The target was ribosomal protein L7Ae from Bacillaceae.

Target sequence: MTASFLSFLGLAARAGRVKTGDDTVLKEMRKGSLHLVIIASDASPNTQKKFRDKSSYYHVPMLIAKDRDSLGQAIGKHSRVIVGVTDKGFANKLISMLDD

Starting nanobody, numbered sequentially along its chain: QVQLVESVGGLVQPGDSLRLSCAASGPTYSLYFLAWFRQVPGKEREFVSHILFTGSTKYADSVEGRFTISRDSAKRTVYLQMNTLAPEDTAAYYCAANHLFYDMNTGRFIYDSWGQGTLVTVSS

All structures and binding effects described here were predicted by computation, and none was measured.

## Variant 1: position 99

The first edit, H to N at position 99 in CDR3, was predicted to be neutral, so the starting design remained the baseline. The histidine had rested against target S56 and hydrogen-bonded to it, whereas the asparagine only grazed target S55 and S56. Binder Y102 also lost its contact with target L63. These interactions apparently contributed little in the starting pose.

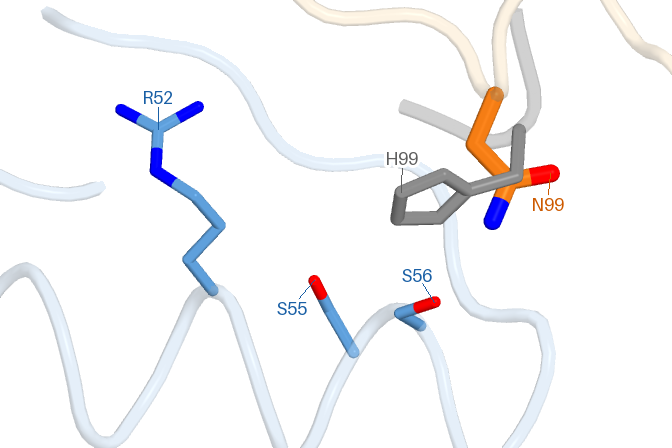
H to N at position 99, with the old side chain in gray, the new one in orange, and target R52, S55 and S56 in blue. The close-ups each come from a single predicted structure, whose polar contacts are dashed; the text goes by what most predictions agree on, which may be fewer bonds.

## Variant 2: position 28

Changing T to V at position 28 in CDR1 left predicted affinity about the same, and the edit was not kept. Both side chains made only glancing contact with target H59, so exchanging a hydroxyl for a methyl group probably had little to act on.

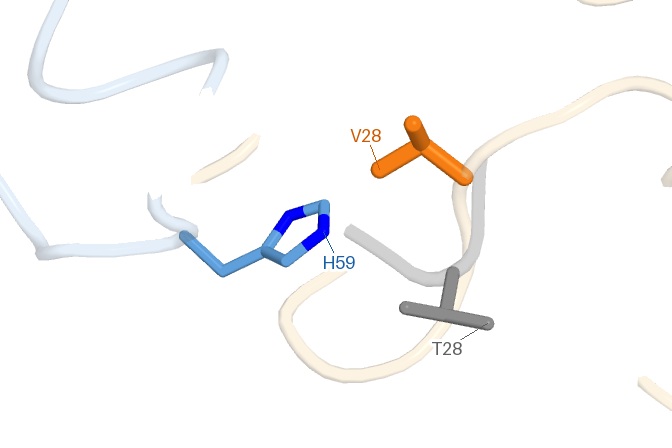
T to V at position 28 near target H59, with the old binder overlaid on the new pose.

## Variant 3: position 29

The edit Y to Q at position 29 in CDR1 was not expected to alter affinity appreciably, and the baseline stood. The tyrosine had lain against target H59, which the glutamine scarcely reached. At this stage, the contact between the two rings seemed dispensable.

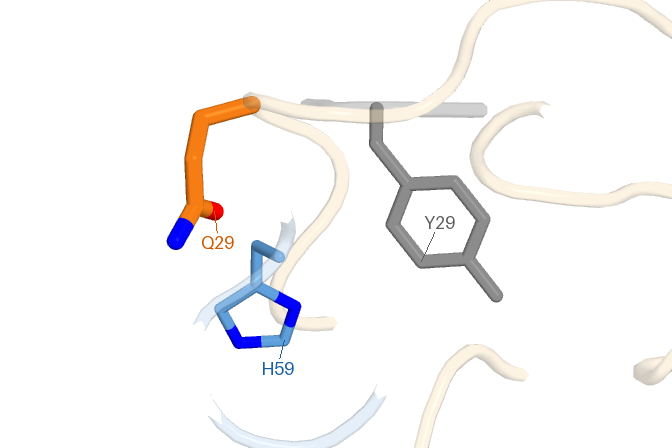
Y to Q at position 29 near target H59, with the old binder overlaid on the new pose.

## Variant 4: position 104

Changing M to F at position 104 in CDR3 was predicted to strengthen binding, and this variant became the baseline. The methionine had contacted target M1, F5 and I64, with a backbone hydrogen bond to I64. Phenylalanine retained all of these and also reached target L63 and L98. Elsewhere, binder F109 gained contact with target L98, while binder L52 lost contact with target D99. The broad, rigid ring probably filled this hydrophobic patch more completely than the flexible methionine.

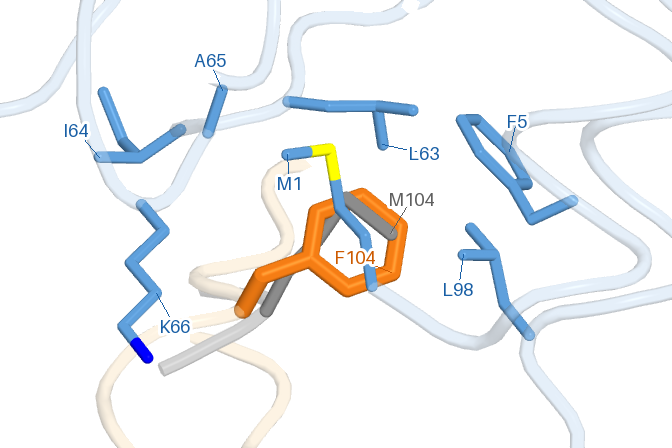
M to F at position 104, among target M1, F5, L63, I64 and L98.

## Variant 5: position 104

With F to K at position 104, predicted affinity decreased, so phenylalanine stayed. Lysine gave up the hydrophobic contacts and the backbone bond to target I64, and merely brushed target S41, I64 and K66. Hydrogen bonds from binder Y32 to the target H59 backbone and from binder H99 to target S55 also disappeared. A charged amine is costly to bury, which may explain why lysine did not settle into the patch.

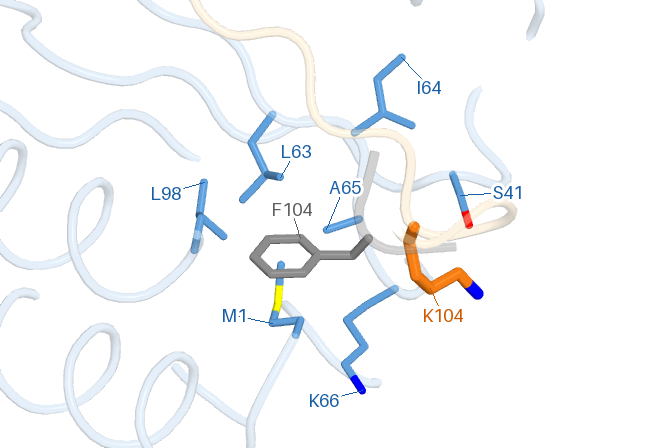
F to K at position 104, with target M1, S41, L63, I64, K66 and L98.

## Variant 6: position 58

The edit K to R at position 58 in CDR2 was predicted to be neutral and was not carried forward. Arginine formed a salt bridge with target D99, which the lysine had hardly contacted. Surface charge pairs often do little more than repay the cost of displacing water, and that may have applied here.

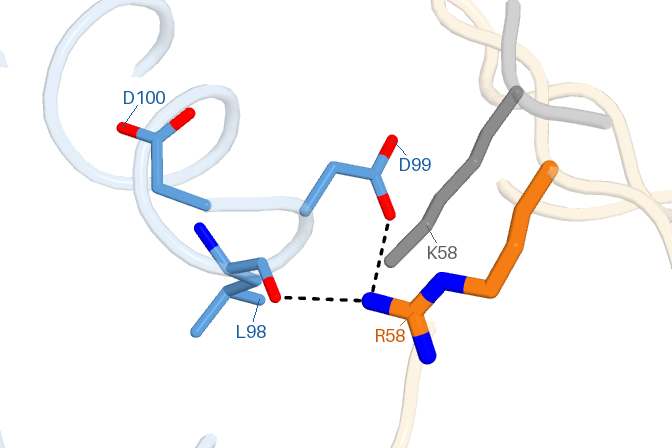
K to R at position 58, beside target L98, D99 and D100.

## Variant 7: position 103

Predicted binding was essentially unchanged by D to N at position 103 in CDR3, and the baseline kept its aspartate. Both residues sat against target I64, suggesting that this contact did not need a negative charge. Binder H99 lost its hydrogen bond to target S55, and binder F101 and F104 lost their packing against target R52 and I64, respectively, at no evident net cost.

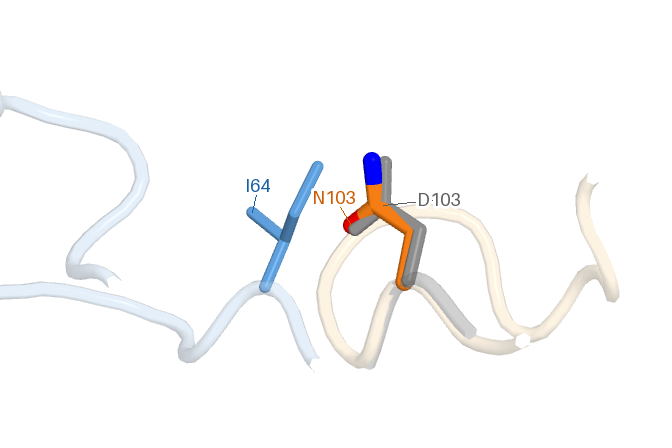
D to N at position 103, next to target I64.

## Variant 8: position 102

Changing Y to F at position 102 in CDR3 was expected to have little effect on affinity, and the edit was set aside. Phenylalanine preserved the backbone hydrogen bonds to target M62 and I64 and the contact with target L98, though not the one with L63. The bond from binder H99 to target S55 was also lost. The tyrosine hydroxyl appeared unnecessary, plausibly because this residue held the target strand through its main chain.

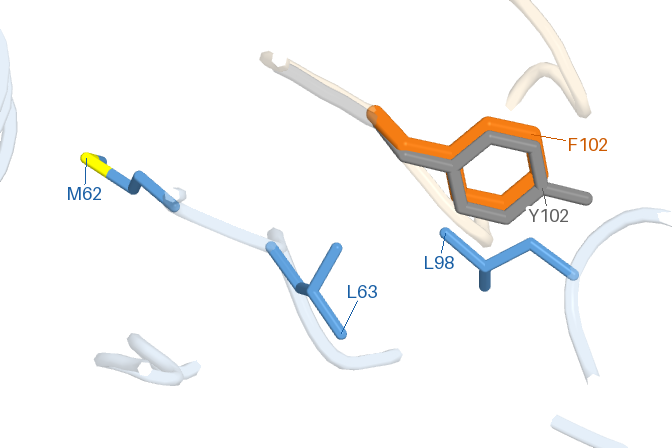
Y to F at position 102, with target M62, L63 and L98.

## Variant 9: position 100

The edit L to F at position 100 in CDR3 was predicted to weaken binding and was dropped. Leucine had nestled against target P61 and I95 and made a backbone hydrogen bond with target M62. Phenylalanine kept these and added target L63 and L98. However, binder Y32 and F104 lost packing against target H59 and I64, respectively, and binder N105 lost its bond to the target A65 backbone. The larger ring may have gained its contacts by unsettling the fit elsewhere.

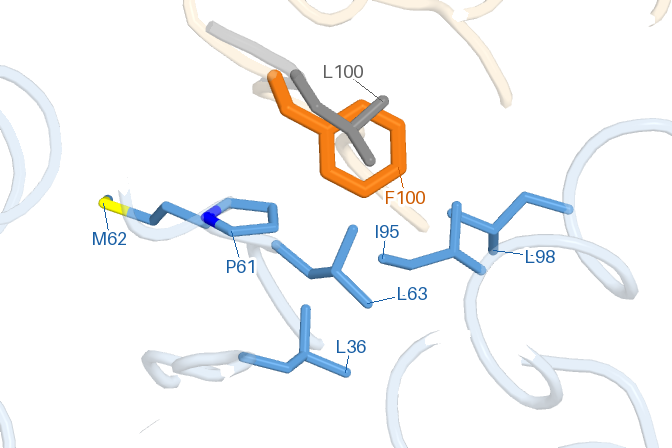
L to F at position 100, among target P61, M62, L63, I95 and L98.

## Variant 10: position 105

Changing N to E at position 105 in CDR3 was expected to reduce affinity, so asparagine was retained. It had hydrogen-bonded to target S41 and the A65 backbone while leaning on target K66. The glutamate could not be placed reliably, which left the explanation uncertain. One possibility was that a longer side chain, unable to donate hydrogen bonds, did not suit this polar site despite the nearby lysine.

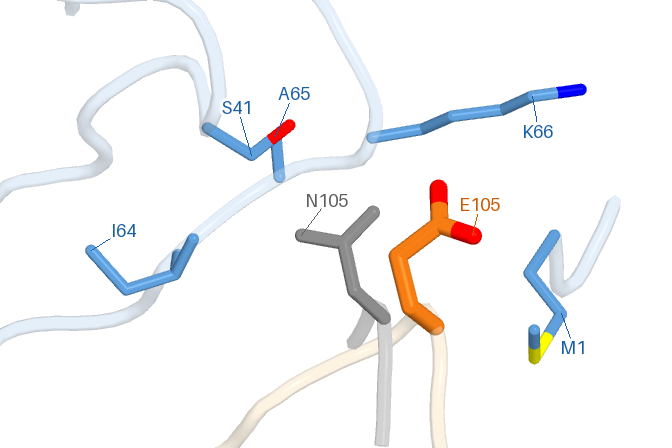
N to E at position 105, near target S41, A65 and K66.

## Variant 11: position 101

With F to L at position 101 in CDR3, predicted affinity increased greatly, and the variant became the baseline, carrying F104 with it. Phenylalanine had contacted target R52, M62 and I64. Leucine instead lay against target P61, I95 and L98 and made a backbone hydrogen bond with M62. This had largely been the role of binder L100, which now contacted target M62, L63 and I64, suggesting that part of the loop had shifted by one residue along the target strand.

CDR1 rearranged too. Binder Y32 left target H59, binder P27 moved against it, and binder Y29 gained contact with target V60 and a hydrogen bond to the target S56 backbone. The benefit probably arose from this wider reseating, with leucine occupying a hydrophobic site that had also favored it over phenylalanine in variant 9.

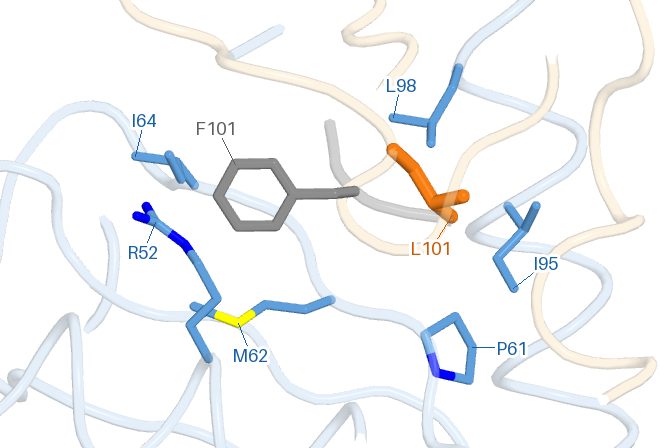
F to L at position 101, with target R52, P61, M62, I64, I95 and L98.

## Variant 12: position 104

The edit F to M at position 104 was predicted to be strongly deleterious, and the baseline was unchanged. Phenylalanine had contacted target M1, F5, A65 and L98. Methionine kept the backbone bond to target I64 and lay against F5, L63, I64 and A65, but missed M1 and L98. The new contacts of binder P27 and Y29 with target H59, V60 and the S56 backbone also vanished. As in variant 4, only the ring reached target L98, and it may have helped hold the whole pose.

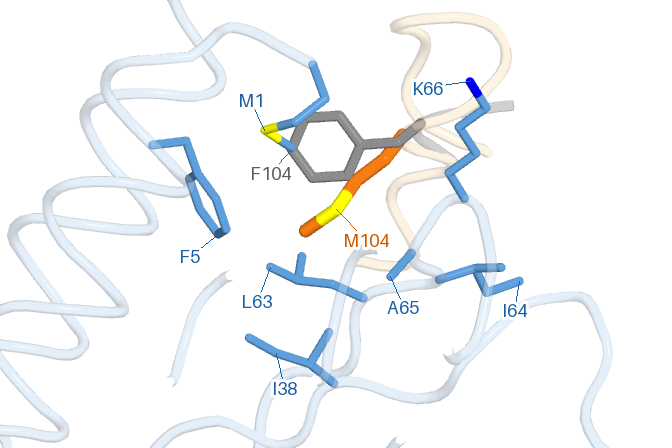
F to M at position 104, among target M1, F5, L63, I64 and A65.

## Variant 13: position 109

Changing F to Y at position 109 in CDR3 was predicted to weaken binding greatly and was not adopted. Phenylalanine's hydrophobic contact with target L98 gave way to a hydrogen bond with target D99. Binder L100 returned to target P61, I95 and the M62 backbone, and the contacts that binder P27 and Y29 had gained in variant 11 were lost. The added hydroxyl seemed to favor the earlier arrangement, at a cost its hydrogen bond could not repay.

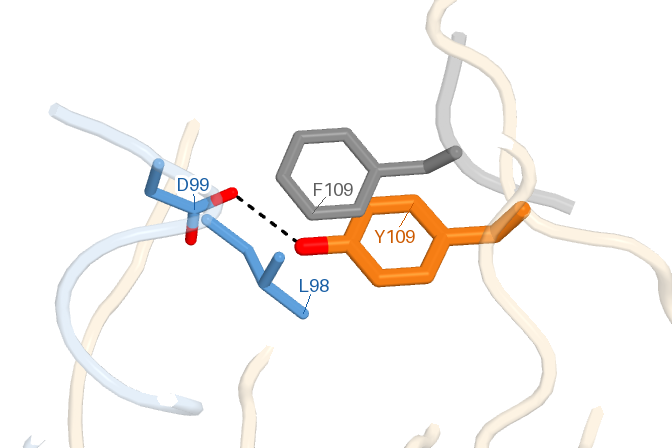
F to Y at position 109, beside target L98 and D99.

## Variant 14: position 28

Predicted affinity decreased sharply with T to D at position 28, so threonine stayed. Neither residue had a persistent contact with the target, and direct interactions did not explain the result. The flanking binder residues P27 and Y29 lost their recently gained contacts, however, and binder L100 resumed its earlier ones. Aspartate may have altered the conformation that CDR1 preferred.

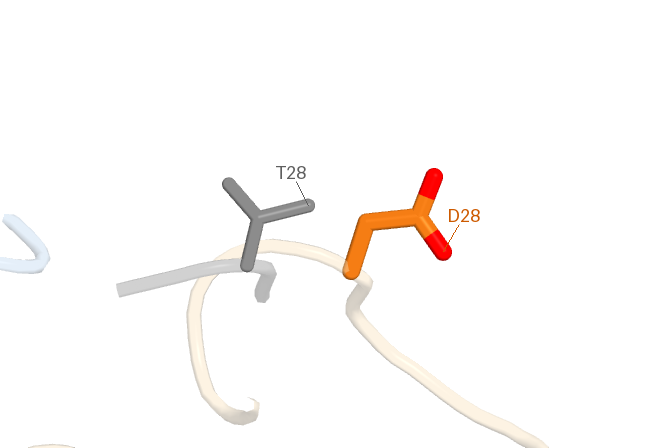
T to D at position 28, with no target residue near enough to be shown.

## Variant 15: position 29

The edit Y to F at position 29 was expected to reduce affinity greatly and was discarded. Tyrosine had hydrogen-bonded to target S56, including its backbone, and rested against target H59, V60 and P61. Phenylalanine held no lasting contact. Binder Y32 also lost its bond to target N92, binder F33 left target L98, and binder L100 reverted to its earlier site.

The hydroxyl probably anchored the ring in this pose. Glutamine had been tolerated in variant 3, but the tyrosine it replaced had not yet formed these hydrogen bonds.

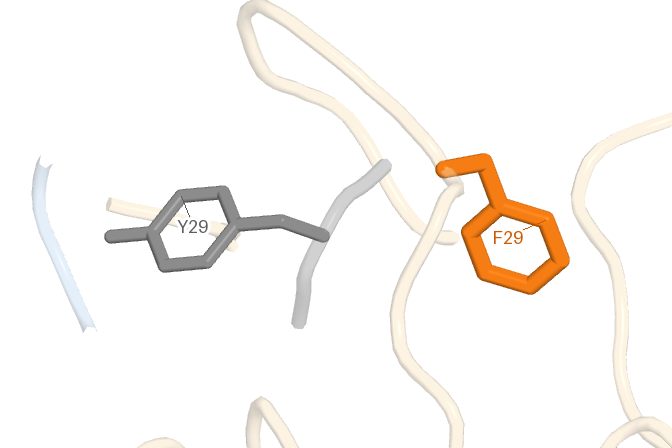
Y to F at position 29, with the old binder overlaid on the new pose and no target residue near enough to be shown.

## Variant 16: position 54

Changing T to I at position 54 in CDR2 was predicted to be deleterious, and the baseline stood. Threonine had only skimmed target S96, whereas isoleucine settled against N92, I95 and S96 on the target helix. Meanwhile, binder L100 regained target P61 and the M62 backbone, and binder P27 and Y29 again lost contacts. The extra bulk may have nudged the binder out of its better pose.

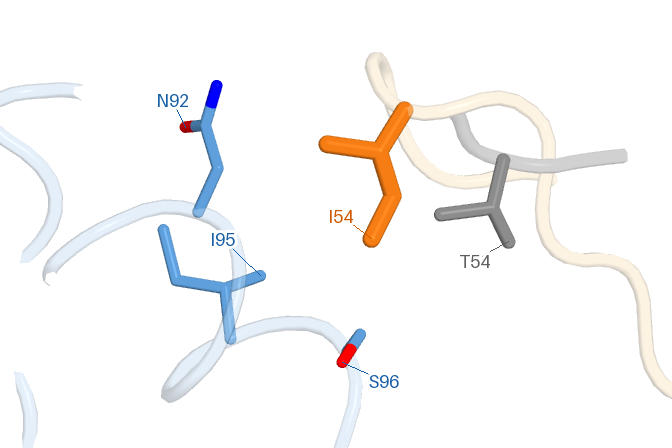
T to I at position 54, facing target N92, I95 and S96.

## Variant 17: position 53

With F to Y at position 53 in CDR2, binding was predicted to weaken greatly, so phenylalanine was kept. It had covered target N92, I95 and S96, while tyrosine contacted P61 and I95 and hydrogen-bonded to N92. At target H59, binder S30 and Y32 replaced P27 and Y29, and Y29 lost its bond to the target S56 backbone. Accommodating the hydroxyl probably moved the ring and disturbed neighboring CDR1.

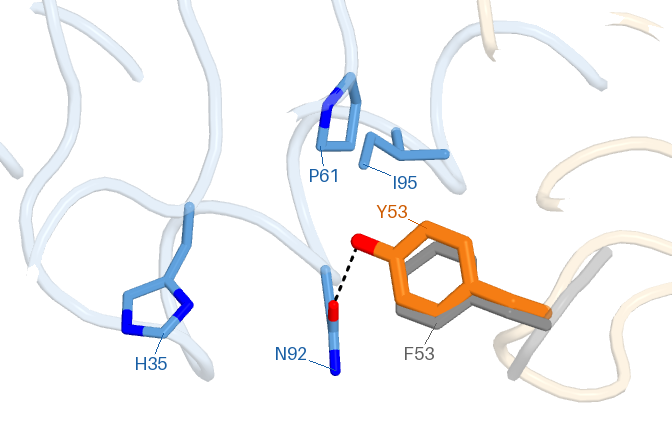
F to Y at position 53 near target P61, N92 and I95, with the old binder overlaid on the new pose.

## Variant 18: position 56

The edit S to L at position 56 in the binder's CDR2 was expected to reduce affinity by a large margin and was not retained. Serine had made marginal contact with target D99, and leucine instead pressed against target S96. Binder F53 and L100 moved onto target P61, while binder P27 and Y29 lost the contacts gained in variant 11. As at position 54, a larger side chain facing the helix seemed to cost more in overall fit than it gained locally.

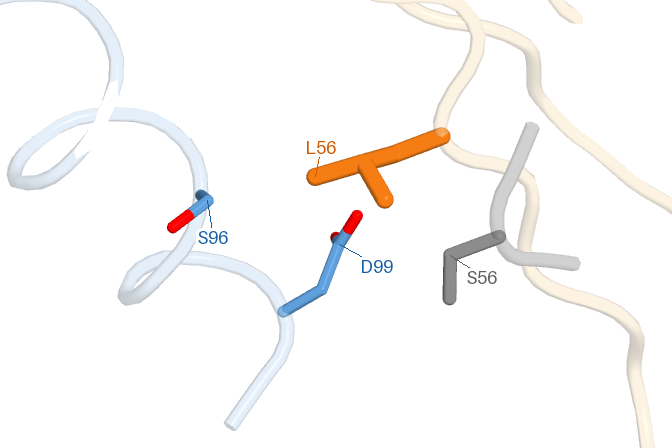
S to L at binder position 56, beside target S96 and D99.

## The best design and what the target favored

The best design was variant 11, which combined M to F at position 104 with F to L at position 101. It was predicted to bind far more strongly than the starting nanobody, and its interface was modelled with confidence.

Final sequence: QVQLVESVGGLVQPGDSLRLSCAASGPTYSLYFLAWFRQVPGKEREFVSHILFTGSTKYADSVEGRFTISRDSAKRTVYLQMNTLAPEDTAAYYCAANHLLYDFNTGRFIYDSWGQGTLVTVSS

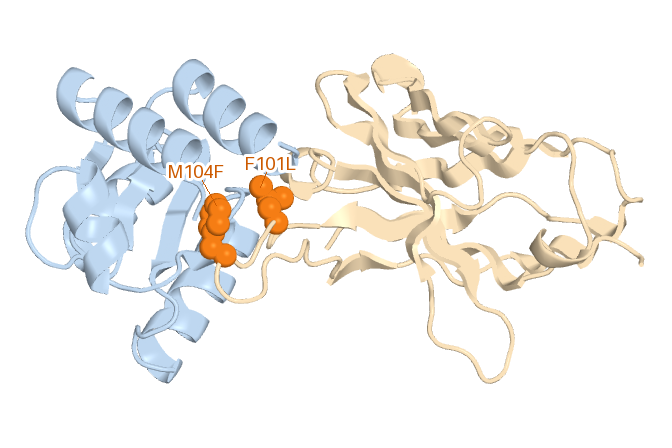
The whole final complex, with the target in pale blue, the binder in pale orange, and the side chains that differ from the start as orange spheres.

The predictions favored a CDR3 that paired its backbone with the target strand at M62 and I64 and set hydrophobic side chains on the surrounding surface. Leucine at binder position 101 suited target P61, I95 and L98, while phenylalanine at 104 suited target M1, F5 and L98 better than methionine or lysine did. Phenylalanine was also preferred at 109, against target L98, and asparagine at 105, by target S41 and the A65 and K66 backbone. At binder position 100, leucine was favored over phenylalanine, although only the earlier pose was tested.

Outside CDR3, the predictions favored tyrosine at binder position 29, bonded to target S56, with threonine rather than aspartate beside it at 28. Along the target helix from N92 to D99, they favored phenylalanine at binder position 53 and small polar residues at 54 and 56, with binder H50 and K58 engaging target D99.

The edits to avoid, by these predictions, were added hydroxyls at binder positions 53 and 109, hydrophobic bulk at 54 and 56, and the charges tried at 28, 104 and 105. Several of these made a new local contact while the wider interface deteriorated. Every variant made from the best design lost the bond between binder Y29 and the target S56 backbone, making that bond a useful sign of the pose the predictions preferred.